# Mutational analysis of a minibinder against a Haladaptatus output domain

A tryptophan on a short helix marks the site examined here, on a halobacterial output domain-containing protein from Haladaptatus. A tyrosine, prolines and several acidic residues lie nearby. All structures and binding effects described here are computed, and none has been measured.

Target sequence: MNNQSNMGKSERAICQFEGNDRPSETVLEAVATVEETEPWNLQPPLYGSLDPDALDSLLMSETPPEQVAFAYLGHDVTVGCDGHVIVE

Starting binder, 71 residues: SELEIIRNRMKIYFEAAGIPVPGFDIDNDEDLEKLIEILKNDPEKPKIVRRALSELRILARLIEKKKKKKQ

The predicted pose of the binder on its target:
């Protein structure tokens, strides 16, 4: 539970996906960290759970949602437009 | 070694999408005919292939980022 309580940092309200890292990349990095492996070792691939290009387009749009939530590899994943990723 | 990672994931992703093997050669008529047959017979295959290529592109970028962090 300590990891979940630490993910609630109150000062992270800046959208950060414009022109830099893509949401799909950040998700794969975060899930790989929780799984203690490299992103390219994750199985099954992310594209089986959602369209990675659609995620990127949504969160990198001019009016993105504050966050998007989905399930992947038995985790509840939430990715915010400010660049935070919560992996249950 | 990082290129071998991408090559191996490409094989897995294309096989999961129903494309027989990575190593497809567009100049090989048999490979091209197999791909055309797959795409014509299943309207979902082009979508799945596109998603697999998108994720492969994402992995390539993550590998590059890891190489730069070792500088």
């Amino acid at each position: 539970m300590n990891n979940q309580s630490n993910m609630g940092k109150s000062e992270r309200a800046i959208c950060q996906f414009e022109g830099n890292d893509r949401p799909s990349e950040t998700v794969l990095e975060a899930v790989a960290t929780v799984e203690e492996t490299e992103p390219w070792n994750l199985q099954p691939p992310l594209y089986g759970s959602l369209d990675p290009d659609a995620l990127d387009s949504l969160l990198m749009s001019e009016t993105p949602p504050e966050q998007v939530a989905f399930a992947y590899l038995g985790h509840d994943v939430t990715v915010g437009c400010d660049g935070h990723v919560i992996v249950e | 070694s990082e290129l071998e990672i991408i090559r191996n994931r490409m094989k897995i992703y294309f096989e999961a999408a129903g494309i027989p093997v990575p190593g497809f050669d567009i100049d090989n008529d048999e490979d091209l005919e197999k791909l055309i047959e797959i795409l014509k017979n299943d309207p979902e295959k082009p979508k799945i292939v596109r998603r697999a290529l998108s994720e492969l592109r994402i992995l390539a970028r993550l590998i590059e980022k890891k190489k730069k962090k070792k500088q």

The binder meets the target with helices 1 and 3. Its Ile5, Leu59 and Ile63 lie against target Trp40, while its Glu55 hydrogen-bonds to the backbone of target Leu46 and Tyr47. All mutations are in the binder. Each mutant is made from, and compared with, the reference: the best design so far, initially the starting binder.

1. Predicted binding after R51H/R61L is reduced, and the reference stays. In the reference, binder Arg51 rests on target Tyr47 and forms a salt bridge with Asp51, while binder Arg61 pairs with target Glu25. The mutant cannot be placed reliably on the target. Removing positive charge from an interface with an acidic surface may be the cause, but the two mutations cannot be separated.

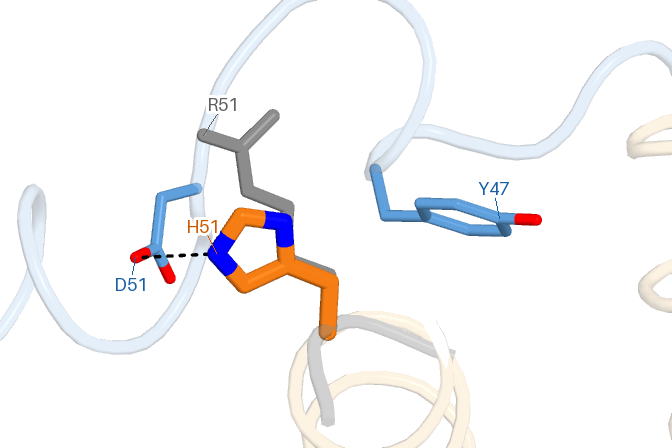
R51H beside target Tyr47 and Asp51, with the old side chain gray, the new one orange and target residues blue. In every panel, a dashed line is a polar contact in that particular model; the description keeps to bonds found in a majority of the models.

2. In the E2P/L62I mutant, the modelled association is stronger, and this becomes the reference. Binder Ile62, on helix 3, touches the same target residues as the leucine did: Glu25, Leu28, Glu29 and Pro39. Position 2 makes no lasting contact before or after. Binder Ile58 now reaches target Leu28, and binder Lys40 gains a salt bridge to target Asp53, while binder Arg50 loses its own to target Asp51. The branched isoleucine may seat the helix better, although proline could also contribute.

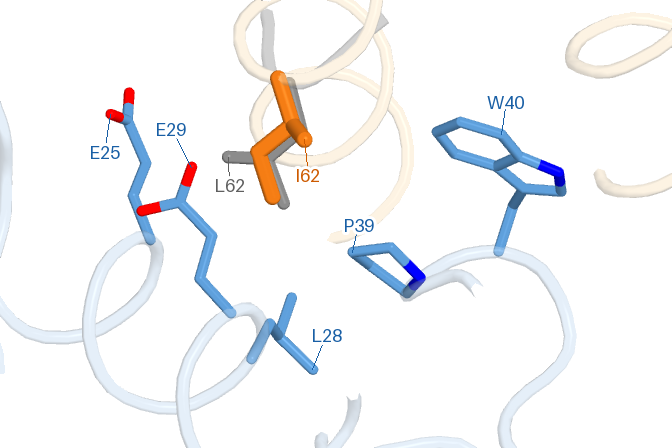
L62I with target Glu25, Leu28, Glu29, Pro39 and Trp40.

3. In silico, the affinity of I19L/I58V is on par with the reference, which is retained. Binder residue 19 lies in a loop and does not engage the target. Binder Val58 keeps the isoleucine's contacts with target Ser24, Glu25 and Leu28, suggesting that this patch accepts a side chain one carbon smaller.

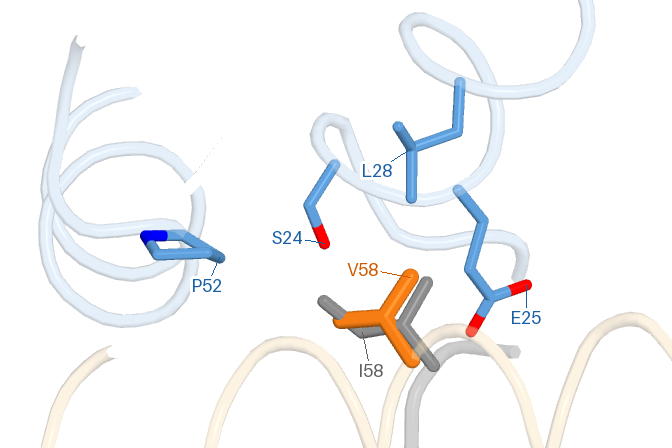
I58V with target Ser24, Glu25, Leu28 and Pro52.

4. When I5V/E37D/I58V is introduced, the predicted complex is much weaker, with no dependable binding geometry, and the mutant is dropped. Since mutant 3 tolerates I58V, suspicion falls on the other mutations or on the combination. Valine shortens the binder side chain that touches target Trp40 from helix 1. Aspartate at binder position 37, outside the interface, may favor helix 2 less than glutamate does.

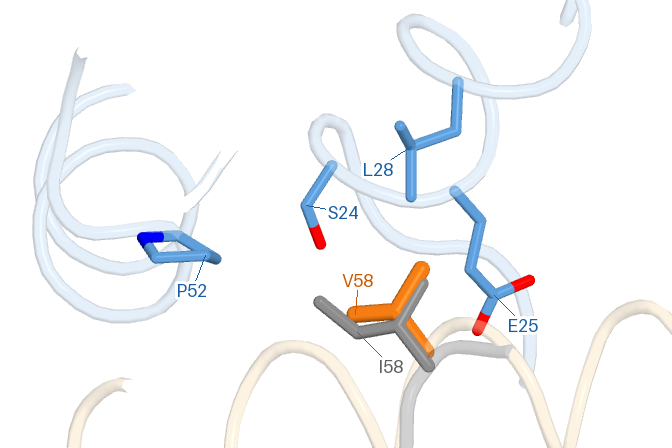
I58V, one of this mutant's three mutations, with target Ser24, Glu25, Leu28 and Pro52.

5. Computed binding after R51M/I58V/L59R is sharply reduced, and the reference stands. The mutant's position on the target is uncertain. R51M removes the charge facing target Asp51, while L59R puts a charge where leucine covered target Pro39 and Trp40. Burying arginine against those rings is plausibly costly, though this mutant does not isolate the effect.

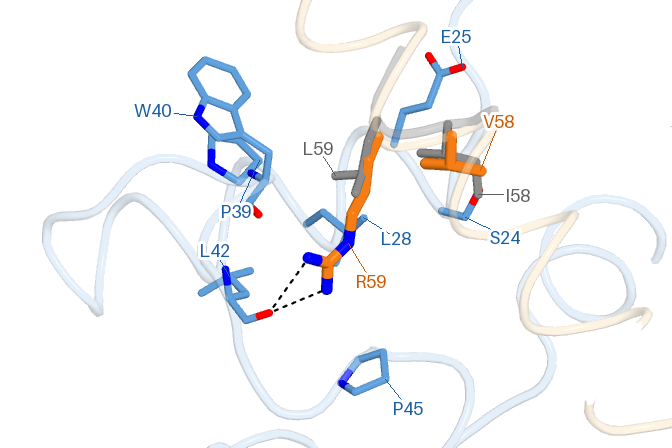
L59R and I58V with target Ser24, Glu25, Leu28, Pro39, Trp40, Leu42 and Pro45.

6. In the I62L/K66R mutant, the predicted association is far weaker, and neither mutation is kept. No trustworthy complex emerges. I62L restores the starting residue beside target Leu28 and Pro39, and K66R preserves the charge that pairs with target Glu38. The result fits a preference for isoleucine at binder position 62, but the known contacts do not explain so large a loss.

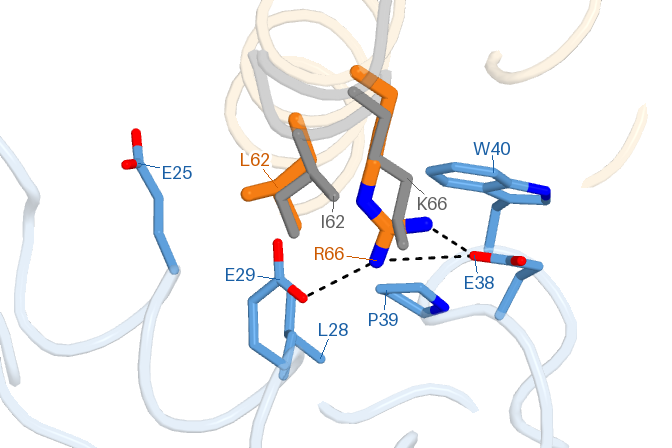
I62L and K66R with target Glu25, Leu28, Glu29, Glu38, Pro39 and Trp40.

7. The computed affinity of S54N/E55Q/I58L declines steeply, leaving the reference in place. These helix 3 mutations together leave no well-defined binding mode. In the reference, binder Ser54 hydrogen-bonds to target Asp53, and binder Ile58 fits against target Leu28. Binder Glu55 lies along target Pro45, Leu46 and Tyr47, bonding to the backbone of the latter two. A carboxylate accepts hydrogen bonds from backbone NH groups more strongly than an amide does, so E55Q is a plausible but unproven cause.

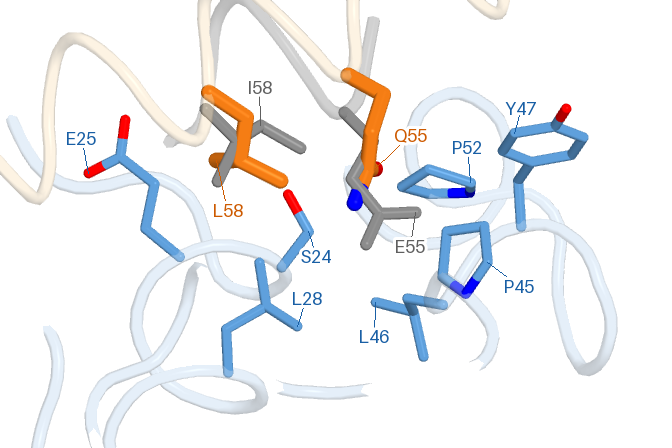
E55Q and I58L with target Ser24, Glu25, Leu28, Pro45, Leu46, Tyr47 and Pro52.

8. When Y13I/R51K is introduced, the modelled complex is weaker and its geometry unreliable, so the reference is unchanged. Both original binder residues lie against target Tyr47, and Tyr13 also touches target Pro45. Lysine preserves the charge at position 51, which suggests that the loss comes from side-chain shape, perhaps the missing aromatic ring on helix 1.

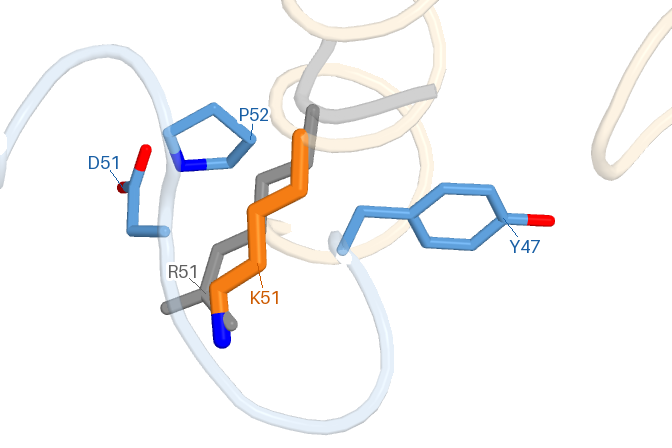
R51K with target Tyr47, Asp51 and Pro52.

9. Binding after I5V/R9L is predicted to fall, and the mutant is set aside. In the reference, binder Ile5 touches target Trp40, and binder Arg9 hydrogen-bonds to target Gln43 and the backbone of Trp40 and Leu42. Neither replacement holds a contact with the target. Leucine's side chain cannot donate hydrogen bonds and valine has less reach, so this end of helix 1 probably loses its grip.

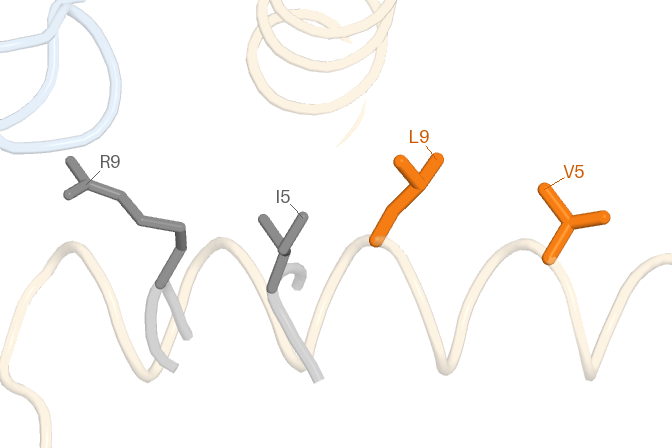
R9L and I5V, with the old binder superposed on the new pose and no target residue near enough to draw.

10. In the K34E/R51M/I58V mutant, the computed association is stronger, and all three mutations enter the reference. Binder Met51 gives up the salt bridge to target Asp51 but still lies against that residue and Tyr47, and binder Arg50 takes over the ionic pairing. Binder Tyr13 and Ser54 gain backbone hydrogen bonds with target Tyr47 and Asp53, respectively. Binder Val58 keeps the isoleucine's contacts, and binder residue 34 stays off the interface. Position 51 evidently need not be charged. Because mutant 5 shares R51M and I58V, L59R becomes the likelier cause of that earlier loss.

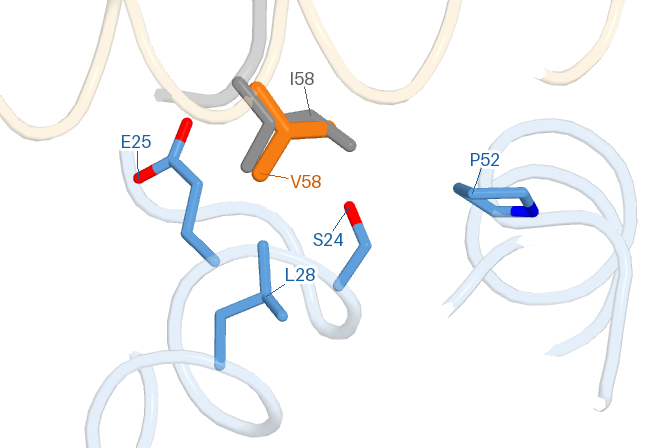
I58V in the K34E/R51M/I58V mutant, with target Ser24, Glu25, Leu28 and Pro52.

11. In silico, the affinity of I5V/K66R declines, and the reference is kept. Binder Arg66 retains the lysine's contacts with target Glu38 and Trp40 and extends to Glu29 and Pro39. However, binder Lys65 loses its salt bridge to target Glu29, and binder Arg9 loses its hydrogen bond to target Gln43. Binder Val5 still touches target Trp40, but I5V has now appeared in three losing mutants, suggesting that isoleucine fits better.

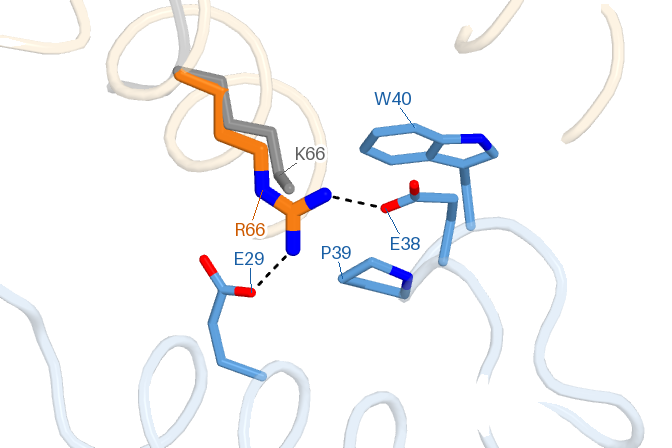
K66R with target Glu29, Glu38, Pro39 and Trp40.

12. When Y13H/I48T is introduced, the predicted complex is weaker, and the mutant is not pursued. Binder Tyr13 lies against target Pro45 and Tyr47, whereas histidine only grazes Tyr47. Binder Thr48 loses the isoleucine's marginal contact with that ring, and binder Arg9 withdraws from the target's Gln43 and its stacking against Trp40. Smaller, more polar side chains appear to cover this region poorly.

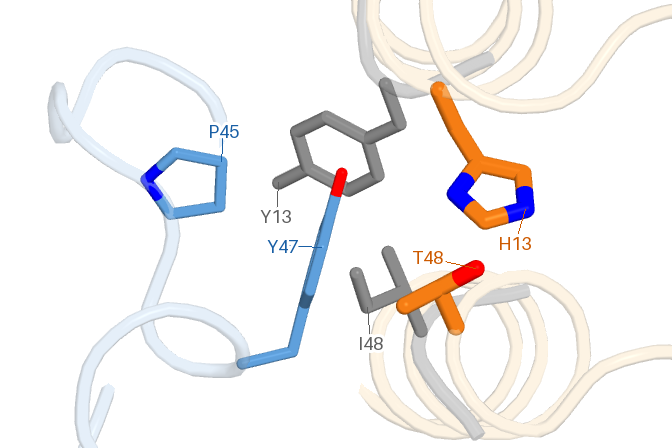
Y13H and I48T with target Pro45 and Tyr47.

13. Modelled binding after S54A/L59R/K66R is greatly reduced, so the reference holds. No credible placement of the binder is found. S54A removes the hydroxyl that bonds to target Asp53, and K66R enlarges the partner of target Glu38. As in mutant 5, L59R puts a charge against target Pro39 and Trp40, making it the leading suspect.

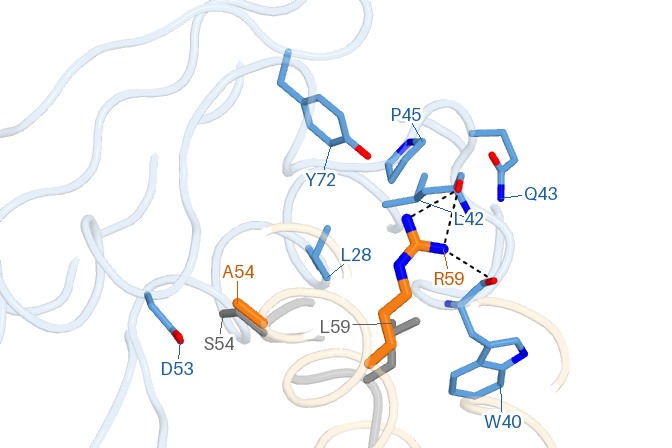
L59R and S54A with target Leu28, Trp40, Leu42, Gln43, Pro45, Asp53 and Tyr72.

14. In the R9Y/R61E mutant, the predicted association is far weaker, and both mutations are discarded. Binder Tyr9 touches target Pro45 but makes none of the arginine's hydrogen bonds to Trp40, Leu42 and Gln43. Binder Arg61 forms salt bridges with target Glu25 and Asp56, despite lying near target Arg22, whereas Glu61 brings a negative charge close to Glu25. Lost hydrogen bonds and charge repulsion probably both contribute.

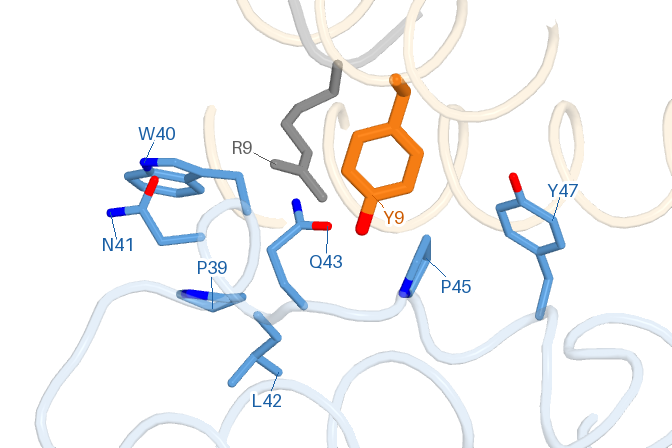
R9Y with target Pro39, Trp40, Asn41, Leu42, Gln43, Pro45 and Tyr47.

15. The computed affinity of K40A/A60V improves, and this mutant becomes the reference. Neither binder position, on helices 2 and 3 respectively, holds a target contact before or after. Elsewhere, binder Pro2 meets target Trp40 as binder Ile5 and Arg9 stop resting against it. Binder Ile48 settles on target Tyr47, and binder Leu59 reaches target Leu28. The benefit seems indirect, perhaps a small shift of the helices.

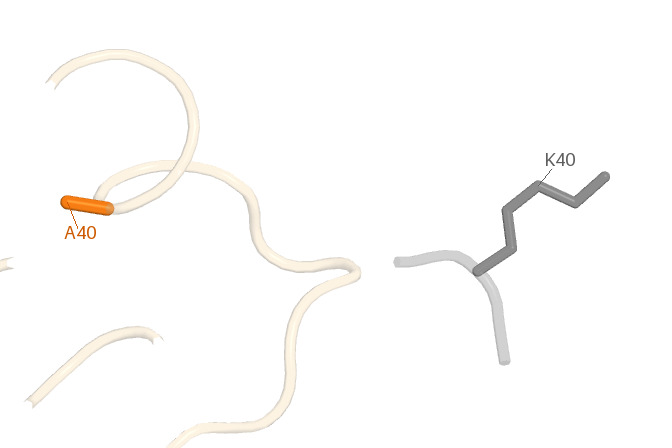
K40A, with the old binder superposed on the new pose and no target residue near enough to draw.

16. When L53F/S54A/K68A is introduced, the modelled complex is tighter, and all three are carried forward. Binder Ala54 trades the serine's hydrogen bond to target Asp53 for simple contact, so that bond appears dispensable. Binder residues 53 and 68 do not engage the target, but binder Ile5 returns to target Trp40. The alanines may stabilize helix 3, although the contacts do not single out a cause.

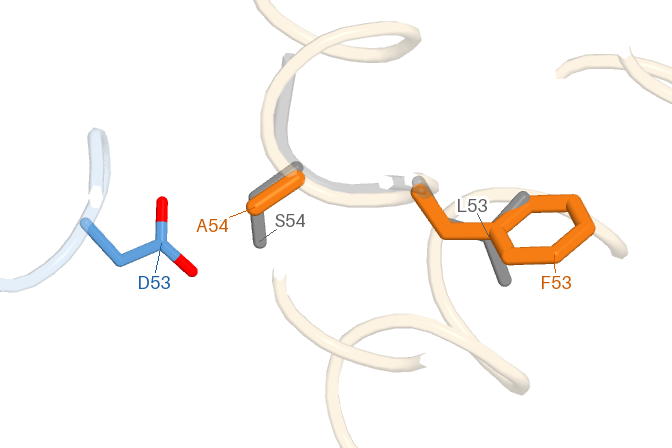
S54A and L53F with target Asp53.

17. Predicted binding after P22L/K66R is improved, giving a new reference. Binder Leu22 sits in a loop and has no persistent target contact. Binder Arg66 stays on target Trp40 and pairs with both Glu29 and Glu38, where lysine reached only Glu38. Binder Lys65 exchanges its salt bridge with target Glu29 for a hydrogen bond to the backbone of target Asn20. The broad guanidinium group seems suited to spanning the glutamates. However, K66R also occurs in losing mutants 6, 11 and 13, so the accompanying mutations or the background matter.

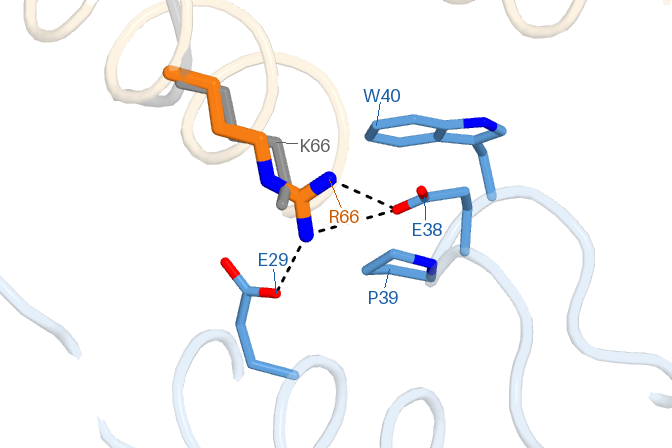
K66R in the P22L/K66R mutant, with target Glu29, Glu38, Pro39 and Trp40.

18. In the Y13V/L59R mutant, the computed association is weaker, and the reference remains. Binder Val13 no longer reaches target Tyr47. Binder Arg59 gives up the leucine's nonpolar contacts with target Leu28, Pro39 and Trp40 and instead hydrogen-bonds to the backbone of Trp40 and Leu42. Binder Arg9 loses its bond to target Leu42, suggesting that the arginines compete. The new polar contacts apparently do not make up for the lost packing.

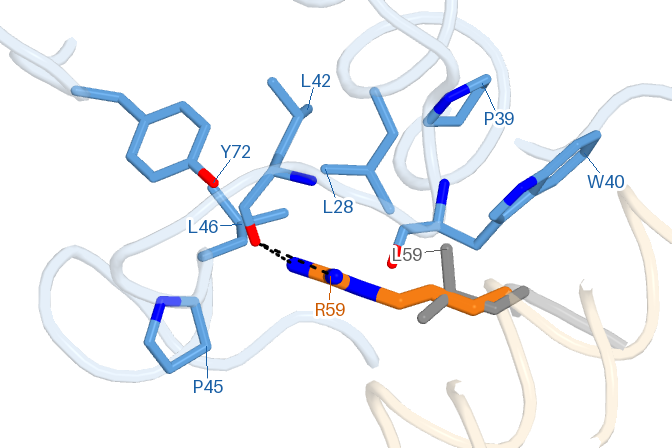
L59R with target Leu28, Pro39, Trp40, Leu42, Pro45, Leu46 and Tyr72.

The best design overall is mutant 17, which has a confidently modelled interface and is predicted to bind far better than the starting binder. It carries E2P/P22L/K34E/K40A/R51M/L53F/S54A/I58V/A60V/L62I/K66R/K68A.

Final sequence: SPLEIIRNRMKIYFEAAGIPVLGFDIDNDEDLEELIEILANDPEKPKIVRMAFAELRVLVRIIEKRKAKKQ

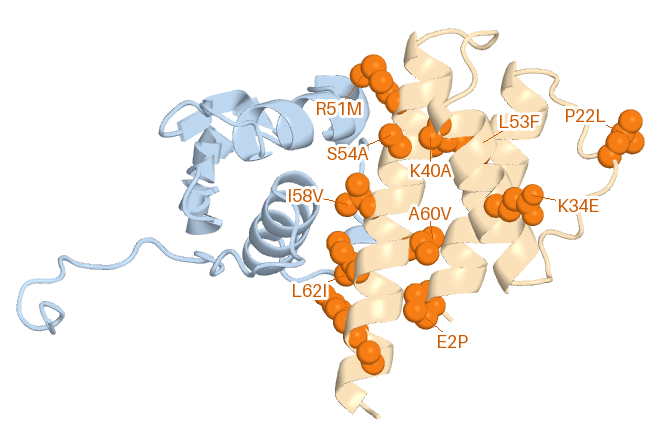
The final complex, with the target pale blue, the binder pale orange and side chains that differ from the start as orange spheres.

The predictions favor a binder that covers two nonpolar regions, although no position is tested alone. Target Trp40, Pro39 and Leu28 are best met by binder Pro2, Ile5, Val58, Leu59, Ile62 and Ile63. Target Tyr47 is covered by binder Tyr13, Ile48, Met51 and Ala52. Between these regions, binder Arg9 and Glu55 hydrogen-bond to exposed target backbone.

Around the rim, the predictions favor positive side chains. Binder Arg57 pairs with target Asp53, binder Lys65 with target Asp21 and Glu25, and binder Arg66 with target Glu29 and Glu38, while binder Arg61 lies against target Glu25. Binder positions 51 and 54 can do without polar side chains. The changes to avoid, on this evidence, are arginine at binder position 59, valine at 5, smaller residues at 13, a negative charge at 61, and replacement of Arg9 or, less certainly, Glu55.